How does an antibody grip a surface where greasy side chains lie among charged ones and exposed backbone? It has to cover the nonpolar parts without leaving polar groups cut off from both water and a partner. That is the problem posed by this site, formed mostly of helices and loops, on an archaeal DUF1805 domain-containing protein.

The target sequence: MKTQTISLEKGKVTGYCIDLGKAPLLIIQAKKGYVMCGYLNMNAANKIGDIAGKVTGVKTFDEMLNAGVVEVSENAKLTGLTQGMNVKDFLNVLL

The starting antibody Fv: VH: QVQLVQSGAEVKKPGASVKVSCKASGYPFTTGEMNWVRQAPRQGLEWMGMIDLSDGTTRYAQKFKDRVTMTRDTSTSTVYMELSSLRSEDTAVYYCARPFVDSKTLEVKYYWGQGTLVTVSS VL: DIVMTQTPLSLSVTPGQPASISCRSSESVLLSGGFNILYWYLHKPGQPPQLLIYLGSNRASGVPDRFSGSGSGTDFTLKISRVEAEDVGVYYCMQNLRGRMTFGGGTKVEIK

Predicted complex (target, then binder):
Amino acid sequence: MKTQTISLEKGKVTGYCIDLGKAPLLIIQAKKGYVMCGYLNMNAANKIGDIAGKVTGVKTFDEMLNAGVVEVSENAKLTGLTQGMNVKDFLNVLL
Amino acid sequence: QVQLVQSGAEVKKPGASVKVSCKASGYPFTTGEMNWVRQAPRQGLEWMGMIDLSDGTTRYAQKFKDRVTMTRDTSTSTVYMELSSLRSEDTAVYYCARPFVDSKTLEVKYYWGQGTLVTVSS
Amino acid sequence: DIVMTQTPLSLSVTPGQPASISCRSSESVLLSGGFNILYWYLHKPGQPPQLLIYLGSNRASGVPDRFSGSGSGTDFTLKISRVEAEDVGVYYCMQNLRGRMTFGGGTKVEIK
């Protein structure tokens, strides 16, 4: 498992990457929530009550940070976070 | 600039229906949720329900669930709230409202329509 | 639904004096990760509600620094350090924890 500290405008977040062979499992975690790759299930995040965003089609932390959020959890919506936001902006709100 | 512009005031008789519109501009319309809140004279604010603008899914307050319908029209960026079987106690100002994260400041802002007065009288 | 209890029902305040409004929720409105899904509004006649405080303690853009929000979980307070004539109106707390908004009963603030 690869771990990386990433500096954003409003603080630091932690990236986690597990190479699964065909595509990596990617998560970038902030203090109050996270962004996840397409391997992870938004319905599960909603059942737990997480503040989460999902992106698809990314293979690196850099690609993930520069992607647009394609889906958000219900608790993310409660904070005003929406699909279409840039991942950096999404994570900055969660610091 | 996000704006929510509502339809004009209406006068209705008991038993009729009213359909209030809320036209949105200044943001990607199909994101987030639109809420409807009303205030009757000398009363507090009362949530009626919401519609998810991405897929049209609705959630209604129990008090209104049998009389309210919320819809959206993505081609006109407009949300509708229809309240049926009107009673005199439904006389109120009706608001559409939503939170939104400002893309430049990353601050939460809450946007409200200007309100629509619906008067129910014989 | 989460019941929001607001006290007092009204305040009559000498200009320049402080005011304090309490809001208690029937269950915690704190999400894991530290967000309180709790808002404060000022509603003046003929205007839509104006957001003052979002997510428990954050002052909205353009709101004077004499307004502050505090508290967590079930107990929240809005303070106005020096009440001015423009602060007259009805103040509401609101929660939206499960996407089902509920409002406090309101606190009317007047100048005496």

Numbering runs sequentially along each chain and follows no antibody convention. All structures and effects on binding here are a prediction model's presumably reasonable guesses, not measurements.

At the start, heavy-chain Asp52 and Arg59 form salt bridges with target Lys77 and Glu74, respectively, while the CDR-H3 loop reaches target Gly80, Met85 and Asn92. In CDR-L1, light-chain Leu31 and Phe35 both rest against target Ile51. Each round alters the best design so far and is compared with it.

Problem: What follows from the paired light-chain changes p.Gly34Phe/p.Ile37Leu in CDR-L1?

Solution: The variant is predicted to bind more tightly, and both changes are kept. Gly34 has no lasting partner, whereas Phe34 lies against target Lys31 and Lys32, whose long hydrocarbon stems can suit a ring. Ile37 only grazes target Leu78 and Thr79, but Leu37 settles on Leu78. Light-chain Asn96 also gains a hydrogen bond to the backbone of that target leucine, while heavy-chain Thr30 and Pro99 lose contacts. Better packing is a plausible cause, though neither change can be credited alone.

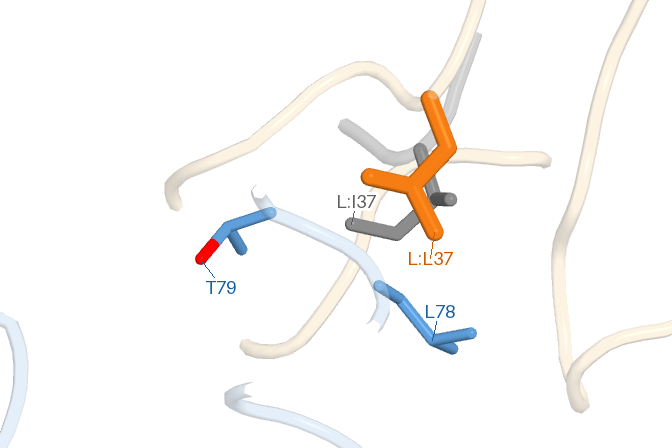
Light-chain p.Ile37Leu, with the old side chain in gray, the new one in orange, and target Leu78 and Thr79 in blue. Dashes in these pictures mark polar contacts in a single prediction; the text follows the consensus of the predictions, so the two can differ.

Problem: Heavy-chain p.Phe100Asn trades a ring in CDR-H3 for a small amide. What is the effect?

Solution: Predicted binding is about the same, so Phe100 stays. The ring only brushes target Gly80, and asparagine is similarly loose against Gly80 and Thr82. Nearby, contact with target Val93 passes from heavy-chain Leu106 to Val101. The ring apparently contributes little to the interface.

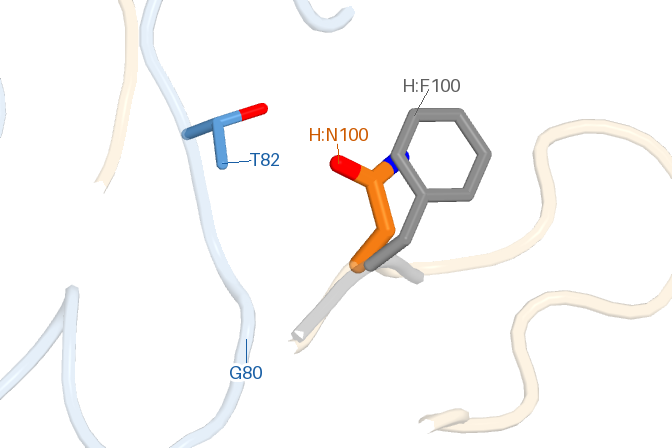
Heavy-chain p.Phe100Asn beside target Gly80 and Thr82.

Problem: How does the design respond to light-chain p.Ser32Met, which puts a long, nonpolar side chain in CDR-L1?

Solution: It is predicted to bind more weakly, and the change is dropped. Serine hardly reaches target Gly49 and Ile51, while methionine presses against both, so the contacts alone do not explain the loss. Perhaps holding a flexible chain still, beside backbone that prefers a polar partner, costs more than the packing returns.

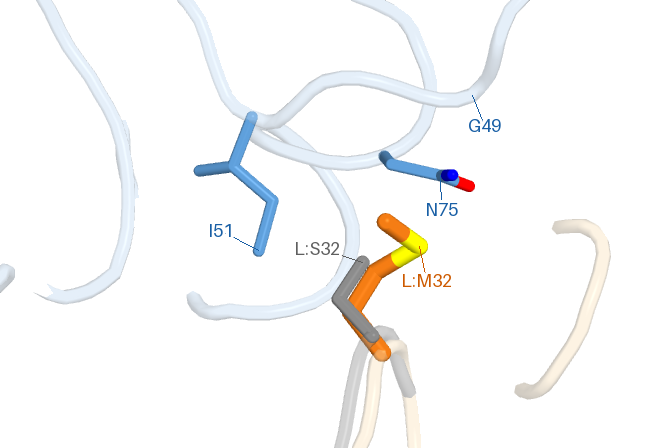
Light-chain p.Ser32Met with target Gly49, Ile51 and Asn75.

Problem: What happens when light-chain p.Leu37Met replaces a branched CDR-L1 side chain with an unbranched one?

Solution: The model finds little difference in binding, and Leu37 remains. Methionine keeps the contact with target Leu78 and extends to Thr79, but light-chain Asn96 loses its hydrogen bond. Either nonpolar side chain seems able to cover the target leucine.

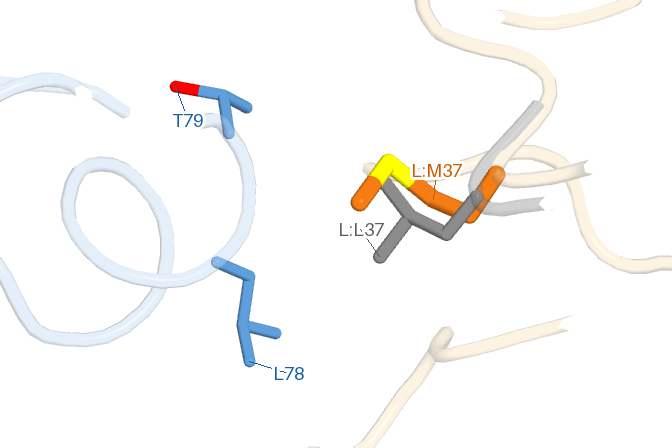
Light-chain p.Leu37Met next to target Leu78 and Thr79.

Problem: Light-chain p.Leu31Glu/p.Phe35Ser makes CDR-L1 more polar. How does it fare?

Solution: This pair is predicted to bind far more weakly and is discarded. Beforehand, Leu31 covers target Ile51 and Asn75, and Phe35 sits among target Lys32, Ile51, Thr79 and Leu94. Afterward the model cannot place the antibody reliably, so no new contacts can be read. A charge and a small hydroxyl probably make poor cover for this largely nonpolar patch, but the round does not separate their effects.

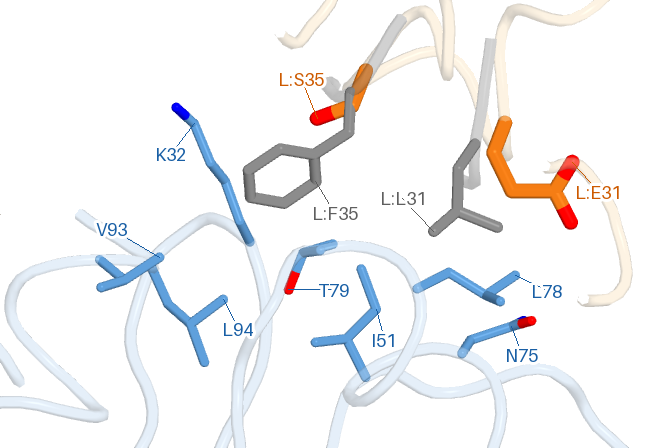
Light-chain p.Leu31Glu/p.Phe35Ser laid onto the earlier design's pose, near target Lys32, Ile51, Asn75, Thr79 and Leu94.

Problem: And if only position 35 changes, through light-chain p.Phe35Gln?

Solution: Weaker binding is predicted, so Phe35 is retained. Glutamine still meets target Lys32 but gives up Ile51, Thr79 and Leu94. New packing by heavy-chain Thr31 and Pro99 does not make up the difference. This suggests that the broad nonpolar face of the ring matters in its own right.

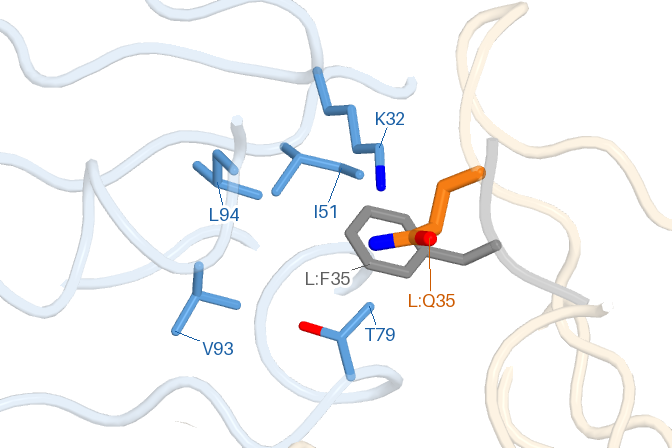
Light-chain p.Phe35Gln among target Lys32, Ile51, Thr79, Val93 and Leu94.

Problem: In CDR-L3, light-chain p.Gly99Trp swaps the smallest residue for the largest. What comes of it?

Solution: Expected binding hardly moves, and Gly99 stays. Glycine just skims target Leu78, whereas tryptophan spreads over target Glu74, Lys77 and Leu78. Meanwhile light-chain Leu31 shifts from target Ile51 to Leu78. The added surface may be offset by that rearrangement, or by shielding charged groups from water.

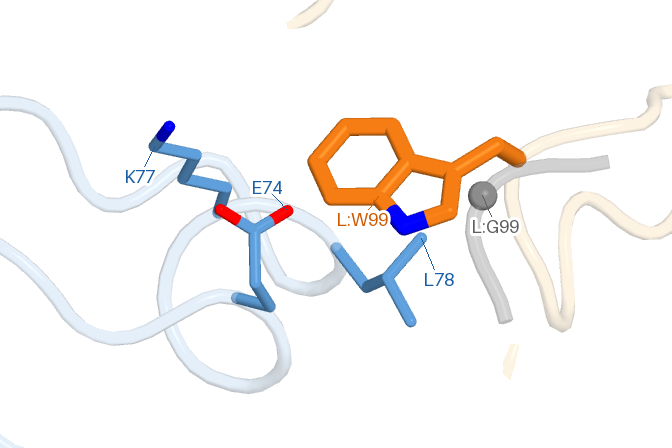
Light-chain p.Gly99Trp with target Glu74, Lys77 and Leu78.

Problem: What does light-chain p.Leu37Tyr do by bringing a ring and a hydroxyl to CDR-L1?

Solution: It gives a design predicted to bind more weakly, which is set aside. Tyrosine keeps leucine's contact with target Leu78, adds Thr79, and forms a hydrogen bond to the backbone of target Asn75. However, light-chain Asn96 loses its hydrogen bond, and heavy-chain Thr31 moves from target Gln83 to Thr82. Since flexible methionine is tolerated here, the rigid bulk of the ring may be what disturbs the fit.

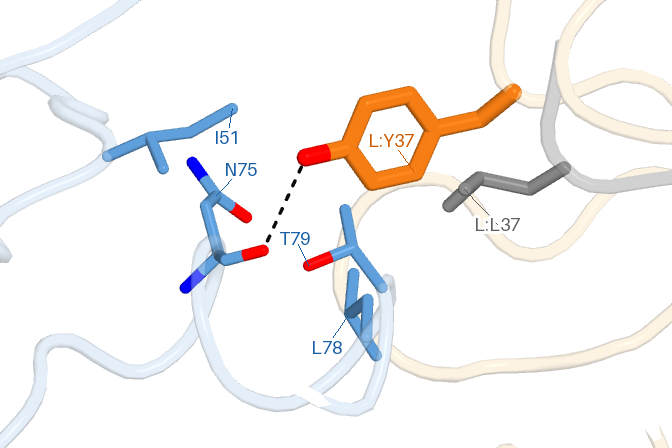
Light-chain p.Leu37Tyr near target Ile51, Asn75, Leu78 and Thr79.

Problem: How does light-chain p.Arg98Pro, which restricts the CDR-L3 backbone, affect the design?

Solution: The proline variant is predicted to bind more weakly, so Arg98 remains. Proline rests on target Leu78, which arginine scarcely meets, but light-chain Leu31 leaves target Ile51 and light-chain Asn96 loses its hydrogen bond. Each loss has appeared before without a net penalty, so neither is a sufficient explanation. Proline may hold the loop in a less suitable shape.

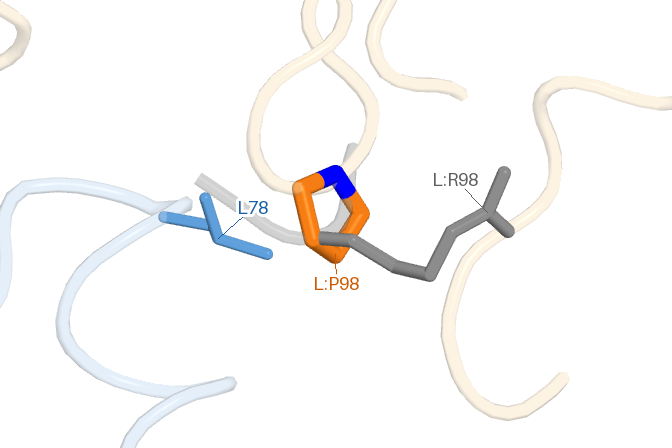
Light-chain p.Arg98Pro beside target Leu78.

Problem: Light-chain p.Ser32Asn exchanges a hydroxyl in CDR-L1 for an amide. What is the result?

Solution: Tighter binding is predicted, and Asn32 joins the best design so far. Where serine makes only glancing contact, asparagine forms a hydrogen bond to the backbone of target Gly49 and leans on target Ile51. Methionine reaches the same residues without that bond, so a well-placed polar group is the likely advantage.

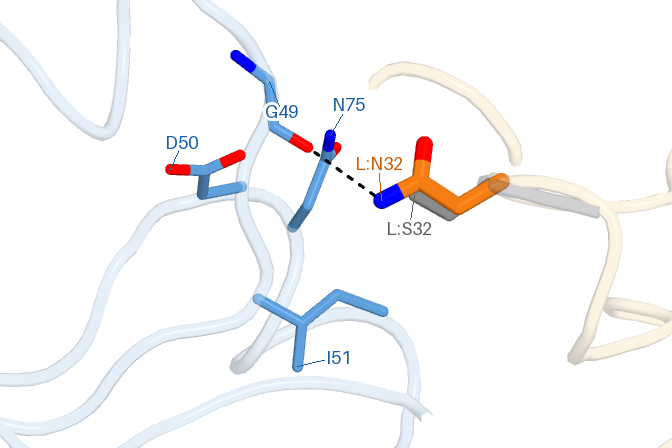
Light-chain p.Ser32Asn with target Gly49, Asp50, Ile51 and Asn75.

Problem: What does an extra methyl group in CDR-H3 do, as supplied by heavy-chain p.Ser103Thr?

Solution: It leaves modelled binding essentially level, and Ser103 is kept in this round. Serine and threonine both sit at the edge of contact with target Asp89. In this setting the methyl group seems to have little to press against.

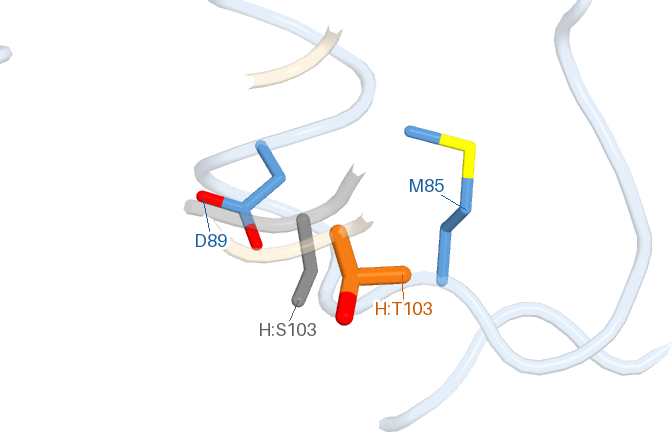
Heavy-chain p.Ser103Thr near target Met85 and Asp89.

Problem: What about a much larger hydroxyl-bearing residue at the same place, heavy-chain p.Ser103Tyr?

Solution: With tyrosine the antibody is predicted to bind more weakly, and the change is not adopted. The faint contact with target Asp89 gives way to packing against target Met85. Elsewhere, heavy-chain Thr31 and Leu106 part from target Gln83 and Lys10, respectively, and light-chain Asn96 loses its hydrogen bond. Such scattered losses suggest that making room for the ring shifts the wider interface.

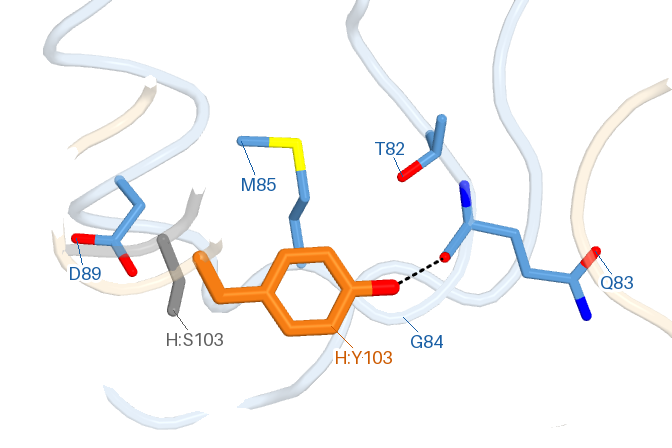
Heavy-chain p.Ser103Tyr with target Thr82, Gln83, Gly84, Met85 and Asp89.

Problem: How do heavy-chain p.Val108Leu in CDR-H3 and light-chain p.Asn96Leu in CDR-L3 work out together?

Solution: The pair is predicted to bind about as tightly as before, and neither is carried forward. Heavy-chain position 108 stays marginal, brushing target Gly80 instead of Thr79. Light-chain Leu96 cannot make the amide's hydrogen bond to the backbone of target Leu78 and only grazes that residue. The bond looks dispensable, unless the two changes compensate for each other.

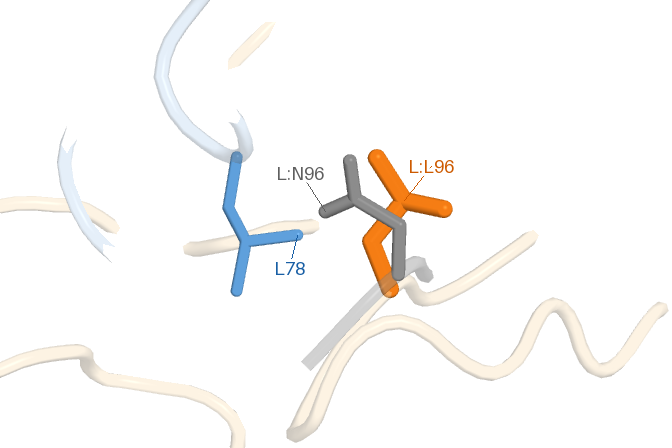
Light-chain p.Asn96Leu next to target Leu78.

Problem: Heavy-chain p.Val101Leu lengthens a CDR-H3 side chain by one carbon. Where does that lead?

Solution: The design is predicted to bind more tightly, so Leu101 is carried forward. Valine lies against target Gly80 and Met85, and leucine holds both while adding target Leu81. Heavy-chain Ser103 also takes over from Leu106 against target Asp89. Light-chain Tyr39 and Asn96 lose their hydrogen bonds to the backbone of target Leu78, which suggests that a fuller nonpolar fit here outweighs them.

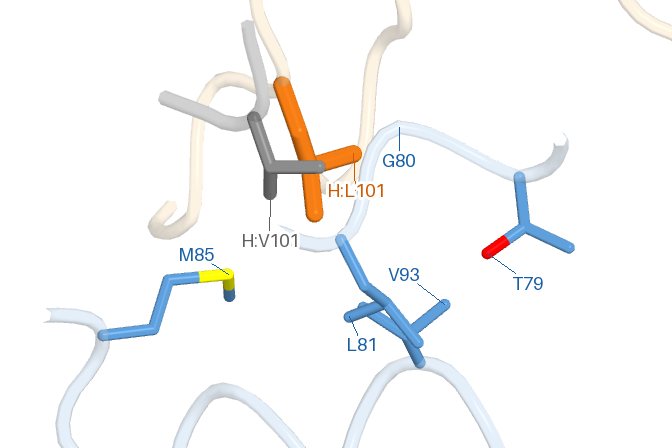
Heavy-chain p.Val101Leu among target Gly80, Leu81, Met85 and Val93.

Problem: With heavy-chain Leu101 in place, how does heavy-chain p.Ser103Thr fare?

Solution: This time it is predicted to bind more tightly, and Thr103 is kept. Serine now sits against target Asp89, and so does threonine, so no new partner explains the gain. Plausibly Leu101 has seated the loop close enough for the methyl group to count. The value of a change can depend on its neighbors.

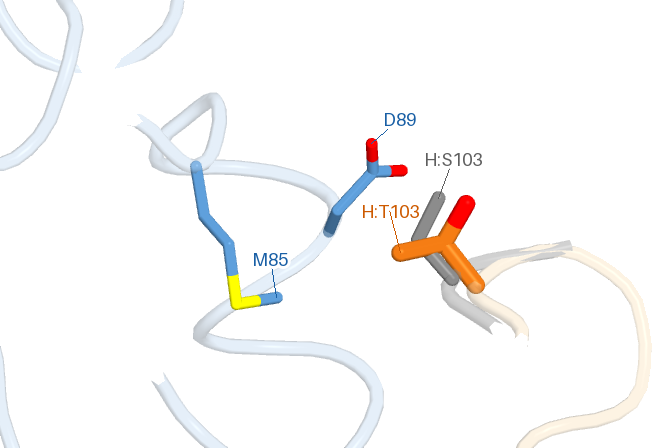
Heavy-chain p.Ser103Thr beside target Met85 and Asp89.

Problem: What happens when light-chain p.Phe35Asn places a short amide in CDR-L1?

Solution: Far weaker binding is predicted, and Phe35 stays. The ring at this stage touches target Lys32, Ile51, Thr79, Val93 and Leu94, whereas the asparagine variant yields no trustworthy arrangement of the complex. Asparagine is polar like glutamine and shorter still, so it probably leaves even more of the patch uncovered.

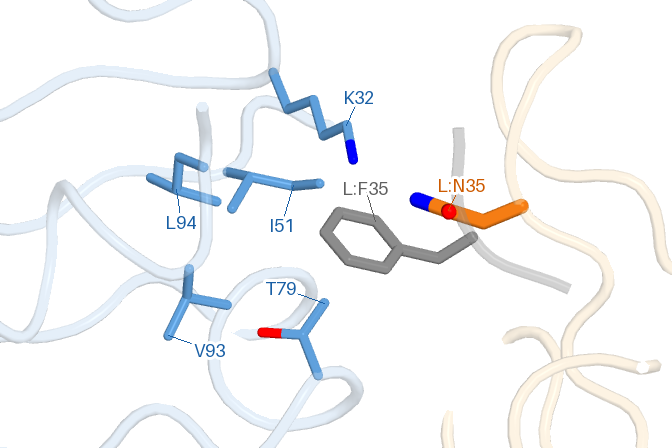
Light-chain p.Phe35Asn laid onto the earlier design's pose, with target Lys32, Ile51, Thr79, Val93 and Leu94.

Problem: What is the effect of pairing heavy-chain p.Val108Leu in CDR-H3 with light-chain p.Leu97Tyr in CDR-L3?

Solution: Computed binding is much the same, so neither change is taken up. Heavy-chain Leu108 skims target Thr79, as valine does, and also Gly80. Light-chain Leu97 is only just in reach of target Leu78, and tyrosine finds no consistent partner. Both positions appear to lie at the fringe of the site.

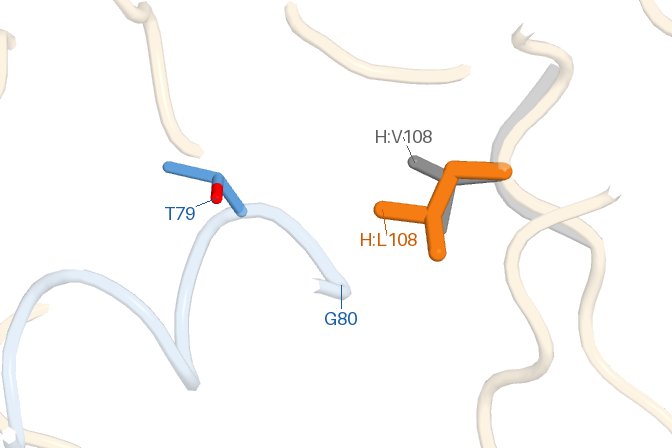
Heavy-chain p.Val108Leu near target Thr79 and Gly80.

The best design overall combines light-chain p.Ser32Asn/p.Gly34Phe/p.Ile37Leu with heavy-chain p.Val101Leu/p.Ser103Thr, and it is predicted to bind far more tightly than the start.

Its sequence: VH: QVQLVQSGAEVKKPGASVKVSCKASGYPFTTGEMNWVRQAPRQGLEWMGMIDLSDGTTRYAQKFKDRVTMTRDTSTSTVYMELSSLRSEDTAVYYCARPFLDTKTLEVKYYWGQGTLVTVSS VL: DIVMTQTPLSLSVTPGQPASISCRSSESVLLNGFFNLLYWYLHKPGQPPQLLIYLGSNRASGVPDRFSGSGSGTDFTLKISRVEAEDVGVYYCMQNLRGRMTFGGGTKVEIK

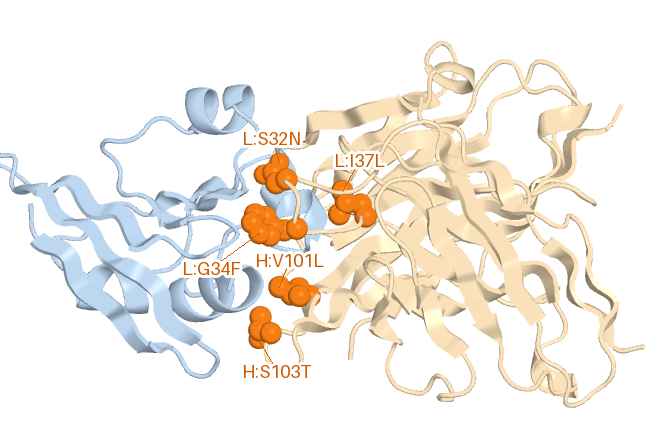
The whole final complex, with the target in pale blue, the antibody in pale orange, and side chains that differ from the start as orange spheres.

Against this target, the predictions favor nonpolar cover from CDR-L1 and CDR-H3. The clearest preference is for light-chain Phe35 over target Ile51, Thr79, Val93 and Leu94. Near it, light-chain position 32 does best with a short amide that reaches the backbone of target Gly49, and position 37 with leucine or methionine against target Leu78. Light-chain Leu31 and Phe34 add cover, though each is tested only in a pair.

On the heavy-chain side, the predictions favor leucine at 101 against target Gly80 and Met85 and, alongside it, a compact threonine at 103 against target Asp89. The salt bridges of heavy-chain Asp52 and Arg59 persist, but no round tests them.

The predictions disfavor polar replacements for light-chain Phe35, methionine at light-chain 32, proline at light-chain 98, and tyrosine at light-chain 37 or heavy-chain 103. Several of these touch more of the target than the residues they replace, so a side chain's size and polarity appear to be a better guide than added contact alone.